The target was the molybdopterin converting factor from Corynebacterium, or possibly one domain of it, and its site spanned helices, strands and the loops between them.

Target sequence: MTTQHSDPAYVYEQTGRVTGTVITDAPLESLAAQASKDTLTQAMGALVRFEGIVRDHDGGQSVATLAYEAHPSAPEELARVAAEVAASHPVRIYAAHRTGDVPIGELAFLVLVASAHRGEAFAACAEVADRVKAEVPIWKKQGLVSGETQWVGIDE

Starting minibinder, 86 residues: SLEEEIKEEIKDFRELYKYLKKEKEKGLISKENFERIISLLTSEDDNISNEDMEFLFKEVMKMKDPIKARVFKKVVHRKYGGNSHF

Structure prediction before any mutation:
Amino acid sequence: MTTQHSDPAYVYEQTGRVTGTVITDAPLESLAAQASKDTLTQAMGALVRFEGIVRDHDGGQSVATLAYEAHPSAPEELARVAAEVAASHPVRIYAAHRTGDVPIGELAFLVLVASAHRGEAFAACAEVADRVKAEVPIWKKQGLVSGETQWVGIDE
Amino acid sequence: SLEEEIKEEIKDFRELYKYLKKEKEKGLISKENFERIISLLTSEDDNISNEDMEFLFKEVMKMKDPIKARVFKKVVHRKYGGNSHF
């Protein structure tokens, strides 16, 4: 017996969706389990997870501290990017970005994309990550081990 | 396509320039700050000092129009964002 979840029309109807977007100073790791449950349904066969993780170096220099600052429009801009990508791909999307002090090794940026088949999820995930870097007004401030402060764009 | 990307870049810069010029005319940014922004965004040098990048980020943080803040971010990212990552 074919279940509703295997019906191609039902599978397609479950795509084109944003399951959540968040900008928060709280650890993103605490959000990931629920975000995965909200994003991956029984009708979806693929889940792609992108993690922007704070490294202990950037541009060949050692990083001592890292903080993110967001323009007041950033939550709406993150939501807009996610919605536009979801409108053009048969996927379900969750995206979150952390602000404030982010310790080395912790998540600054999380993207989850679910789809029926992996190709759509990879394509949409790459597009979300690229557009967030280019369009969403969030910056990182790095305190280098040398004592110098850098303000860099959110492009790695 | 590359052609579409170039058109978008030109459009974005023109939009930002018009906005900043109007803000200067209203007295909402100083002539000095306007000229400094434009100089940094049109510089032939792809390198930017930490002090100048901090200036640009502080200026965008002051912008109240979310569409223009997005455009400002895109212009700065295209010019200076190639070696920065999340």

The target's helices supplied the charged residues E77, R80, K133 and E135, while its strands and loops presented the rings of H71, P137, W139 and W151. The binder faced them with helices 3 and 4 and its C-terminal tail. All structures and binding outcomes here were predicted by computation, and none was measured.

The first design paired F57Y with R70A and scored far below the starting binder. Binder F57, on helix 3, had rested against target W139 and W151, and R70, on helix 4, had formed a salt bridge with target E77. No reliable pose emerged. Loss of the bridge was a plausible cause, but the swaps could not be separated.

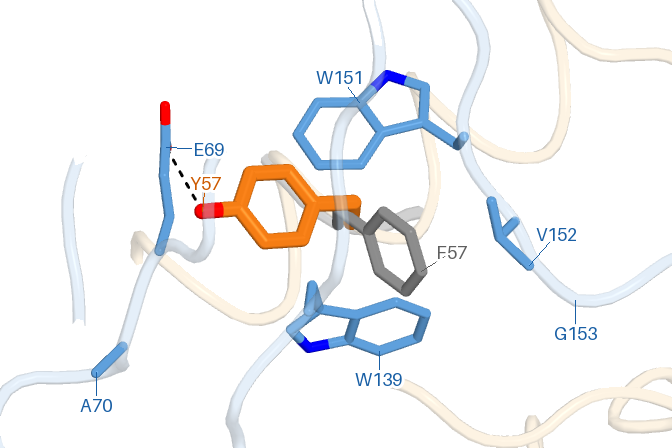
F57Y near target W139 and W151, with the old side chain gray, the new one orange and target residues blue. Here and below, any dashes link polar atoms that lie close in one sampled model; the text follows the consensus of the predictions, so the two can differ.

E54M, A69K and F86A together also scored far below the start. Binder E54 had touched target W151, A69 had sat against target H71, and the tail's F86 had reached target H97, F109 and K133. With separate patches changed and the new placement uncertain, no single swap could be blamed.

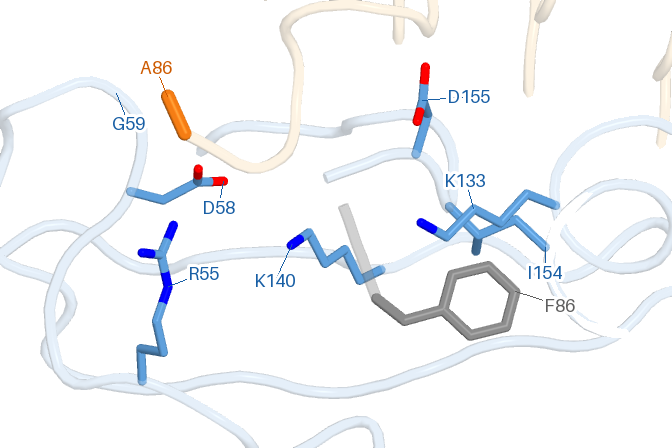
F86A overlaid on the earlier pose, near target K133 and K140.

The single tail swap N83F scored far below the start. Binder N83 had made no lasting target contact, and the variant could not be placed with confidence, so the contacts did not explain the drop.

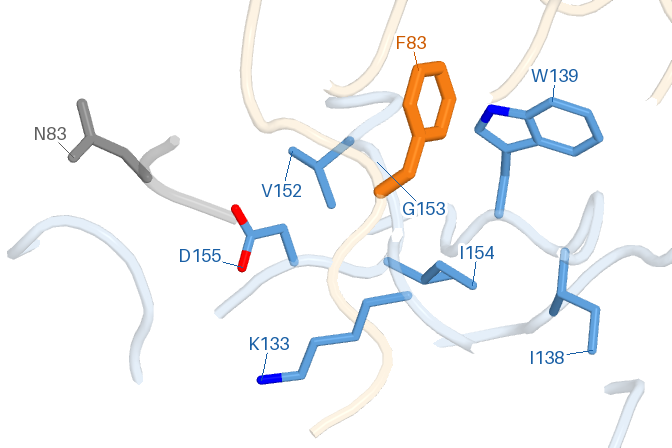
N83F overlaid on the earlier pose, with target K133, W139 and I154.

Combining R70V, N83D and H85R gave a design that scored far below the start. Valine could not reproduce the arginine's salt bridge to target E77, while binder H85 had only grazed target K140 and G153. The pose was unresolved, and since position 83 had already proved sensitive, the tail swaps may have contributed.

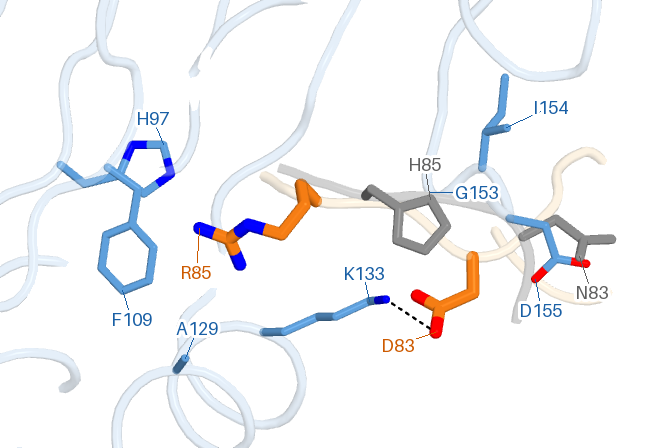
H85R and N83D, with target H97, F109, K133 and G153.

K74R, on helix 4, scored below the start. The lysine had lain against target E135, and the arginine formed a salt bridge with it. One possible reading was that the charge pair did not repay the cost of taking both groups partly out of water.

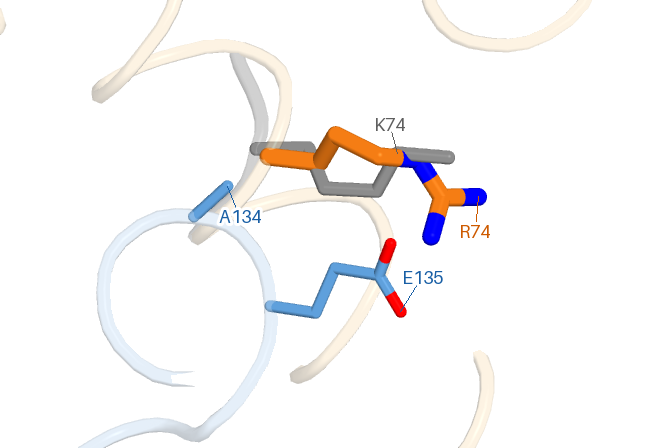
K74R beside target A134 and E135.

K74M scored above the start and became the running best. Methionine kept the packing against target E135, while the binder shifted and its M61 lost contact with target W139. Taken with the arginine result, this suggested that the position favored a flexible nonpolar chain over a complementary charge.

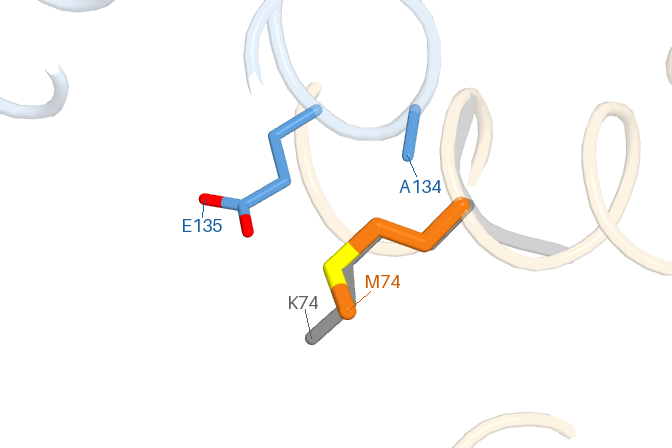
K74M beside target A134 and E135.

Adding M53R and F86Q produced a design that scored below the K74M running best. Binder M53 had leaned on target W139, but as the pose moved, arginine only brushed target W151 and I154. Glutamine at 86 traded packing against target H97, F109, V132 and K133 for a hydrogen bond to H97. Both swaps gave up nonpolar contact, a possible source of the loss.

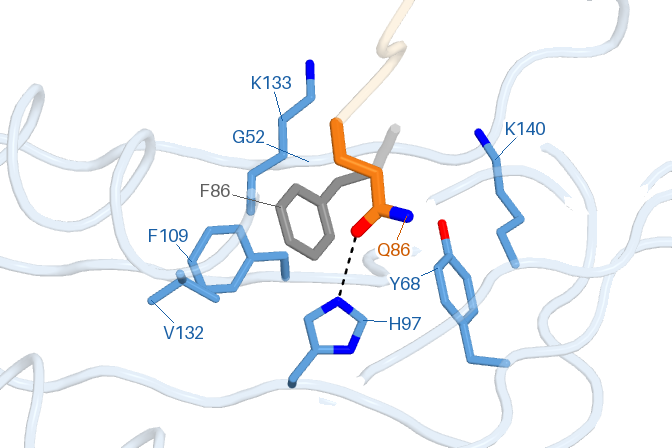
F86Q among target H97, F109, V132 and K133.

With E54D and K73S, the design scored far below the running best. Binder K73 had hydrogen-bonded to the backbone of target K133, V136 and I138, a role suited to an amine on a long chain. Serine touched target P137 and hydrogen-bonded to W139, but lost those backbone bonds. The shorter D54 left target W151 and just skimmed K141, and in the shifted pose binder H77 came away from target K133 and A134. The missing lysine seemed the likelier cause, although it was not isolated.

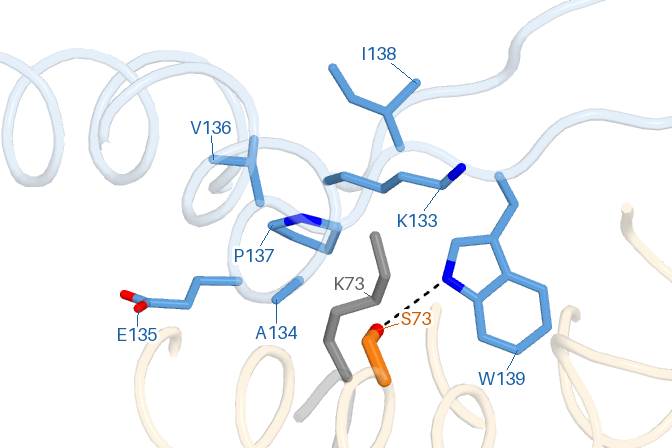
K73S with target K133, V136, P137, I138 and W139.

The helix 3 swaps N50D, E54Y and F57L scored below the running best. The binder moved, and position 50 gave up target W151 for a faint contact with Q142. Tyrosine at 54 kept target W151 and added K141, whereas leucine at 57 kept target W139 but lost E69 and K141. The tyrosine's added packing apparently did not offset the other changes.

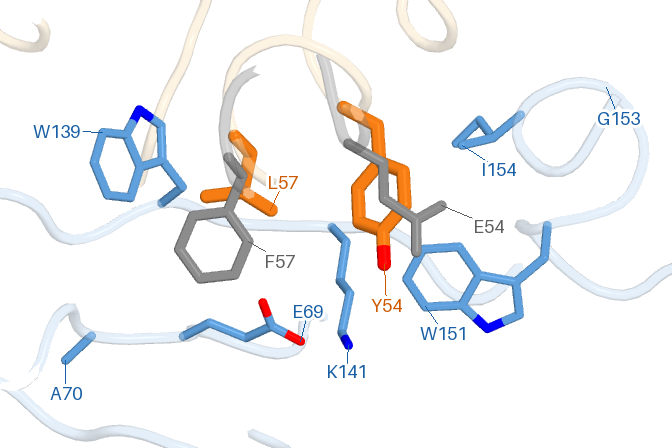
F57L and E54Y facing target E69, W139, K141 and W151.

A design carrying M53R, E54D and A69W scored far below the running best. The original binder residues had met target W139, W151 and H71, respectively, and no dependable pose remained. Tryptophan may have been too large for the alanine's space, though both accompanying swaps had also appeared in poorer designs.

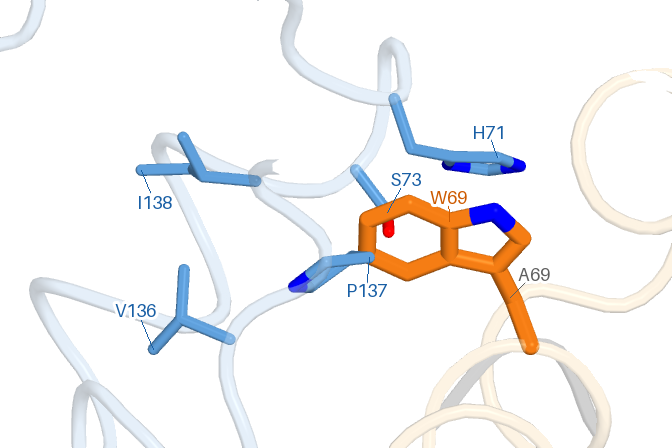
A69W overlaid on the earlier pose, near target H71 and P137.

On its own, R70W scored far below the running best. Arginine had lain along target E77 and R80, pairing with the glutamate despite the like charge nearby. The tryptophan design had no credible placement, suggesting that a rigid, neutral ring could not replace the arginine's reach and charge.

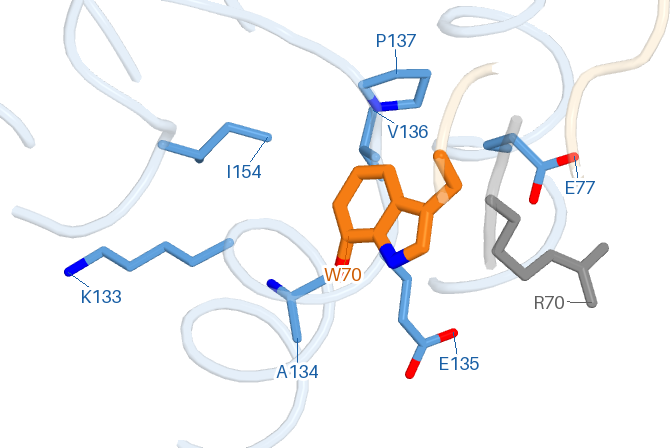
R70W with target E77, E135 and P137.

N50Q, A69H and H77W jointly scored far below the running best. Binder N50 had contacted target W151, A69 target H71, and H77 target K133 and A134. Every swap added bulk, so crowding was possible, but the pose was too uncertain to show where.

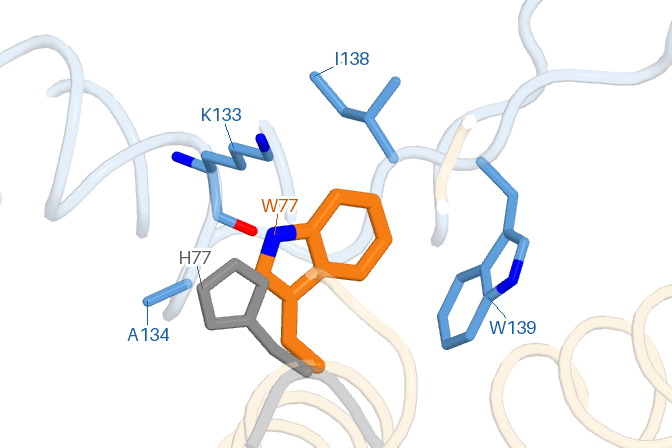
H77W overlaid on the earlier pose, beside target K133 and A134.

F86A alone scored about level with the running best and was not kept. The ring's contacts with target H97, F109, V132 and K133 gave way to an alanine contact with target G52 as the pose shifted. That packing thus appeared dispensable, which cast suspicion on the swaps that had earlier accompanied F86A and F86Q.

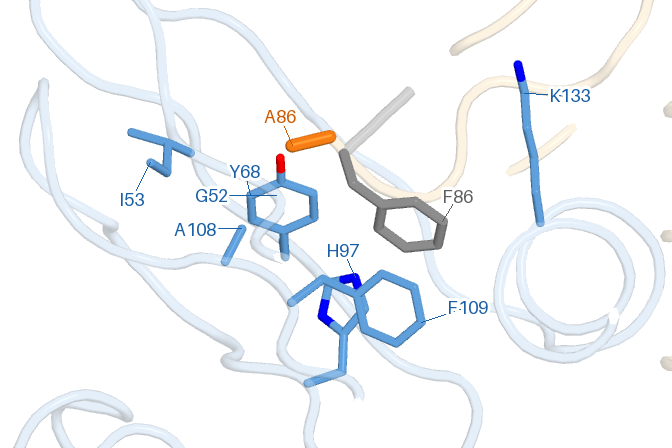
F86A with target G52, H97, F109 and K133.

A69V with G82D scored above the running best, and both were carried forward alongside K74M. Valine kept target H71 and also reached P137, while position 82 had no steady target contact before or after. The pose shifted, and binder F86 left target K133. A slightly larger nonpolar group plausibly fitted the histidine and proline rings better, though an effect of G82D could not be excluded.

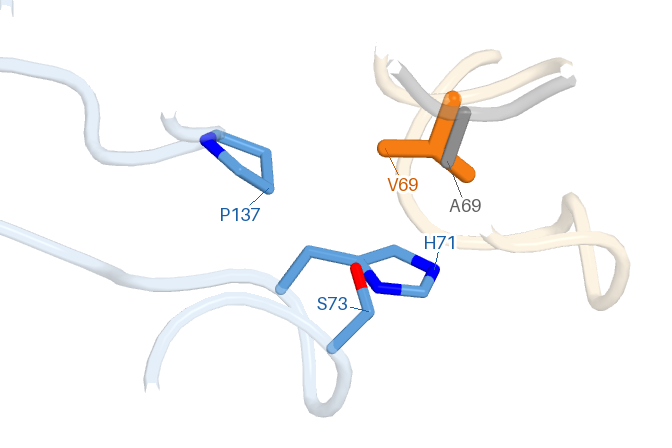
A69V near target H71, S73 and P137.

Against this new running best, M63N plus F86I scored far below. Binder M63, in the loop before helix 4, had made a backbone hydrogen bond to target H71, and F86 by then only grazed target K140. No trustworthy pose was found. Asparagine retains the same backbone groups, so the contacts offered no clear explanation.

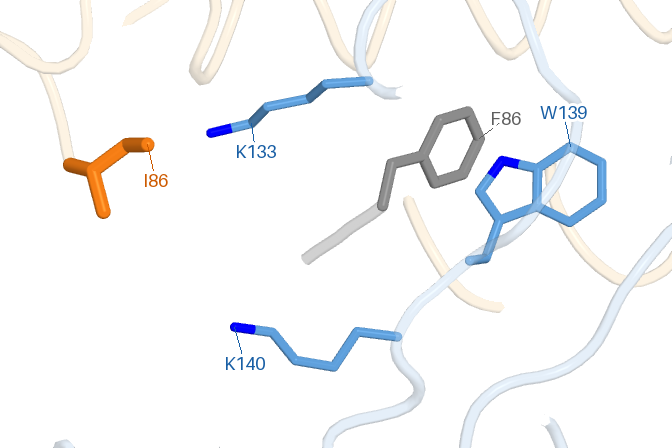
F86I overlaid on the earlier pose, with target K133, W139 and K140.

The pair N50S and V69E scored far below the running best. Binder N50 no longer had a stable target partner, whereas V69 had nestled against target H71 and P137. The new binding arrangement was unresolved, but a charge in that snug spot seemed the more likely problem.

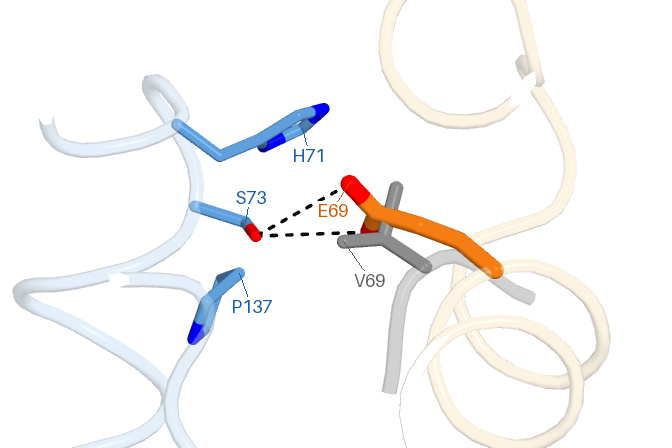
V69E near target H71, S73 and P137.

Swapping in N50D and R70Y likewise scored far below the running best. Binder N50 had been free of the target, while R70 had touched target E77, R80 and E135 and held its salt bridge to E77. As in every other design that replaced this arginine, the binder could not be placed reliably, which again pointed to the lost bridge.

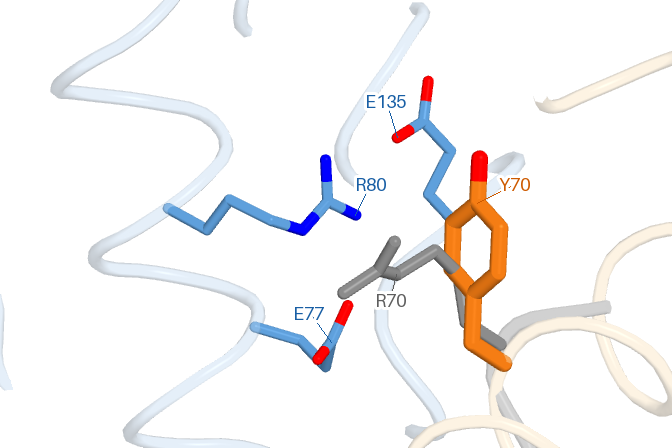
R70Y facing target E77, R80 and E135.

E25G, K26E and F57K together scored above the running best, and all were kept. Binder positions 25 and 26, on helix 1, made no persistent target contact in either form. F57 had rested on target E69 and W139; lysine kept W139 and added a hydrogen bond to the backbone of target K140. Binder K73 also gained packing against target A134 and V136. Lysine can lay its carbon chain on a ring while its amine bonds beyond it, making F57K a plausible but unisolated source of the gain.

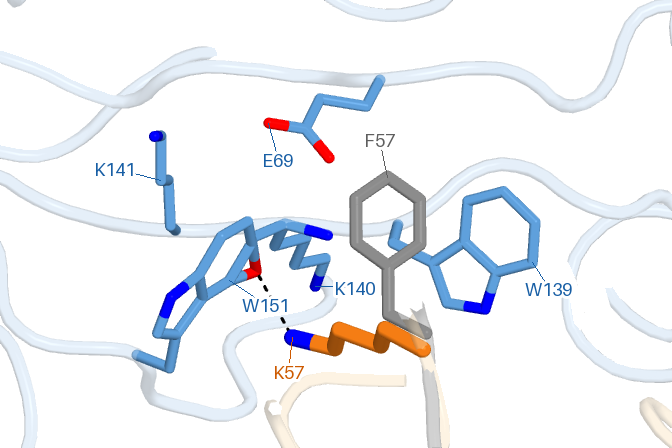
F57K with target E69, W139 and K140.

That design was the overall best. Carrying E25G, K26E, F57K, A69V, K74M and G82D, it scored far above the start and had a confidently predicted interface.

Final sequence: SLEEEIKEEIKDFRELYKYLKKEKGEGLISKENFERIISLLTSEDDNISNEDMEFLKKEVMKMKDPIKVRVFKMVVHRKYGDNSHF

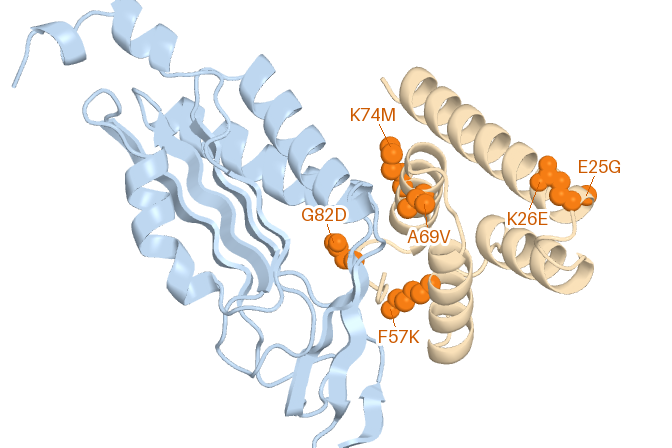
The final complex, with the target pale blue, the binder pale orange and side chains that differ from the start as orange spheres.

The predictions favored a binder anchored by long, positive side chains on helix 4, with R70 paired to target E77 and K73 bonded to the backbone of target K133, V136 and I138. Around these they favored modest nonpolar packing, with V69 against target H71 and P137 and M74 along target E135, while binder H77 covered target K133 and A134. On helix 3, K57, V60 and M61 gathered around target W139, the lysine also reaching the target's K140 backbone. Binder M63 kept its backbone bond to target H71. In the tail, H85 ended up bonded backbone to backbone with target K140 and F86 lay on target W139, although tail contacts varied between poses.

The clearest things to avoid for predicted binding, each tested alone, were tryptophan at binder position 70, arginine at 74 and phenylalanine at 83. With less certainty, the combined swaps also argued against other neutral residues at 70, a short side chain at 73, arginine at 53, and bulk or charge at 69.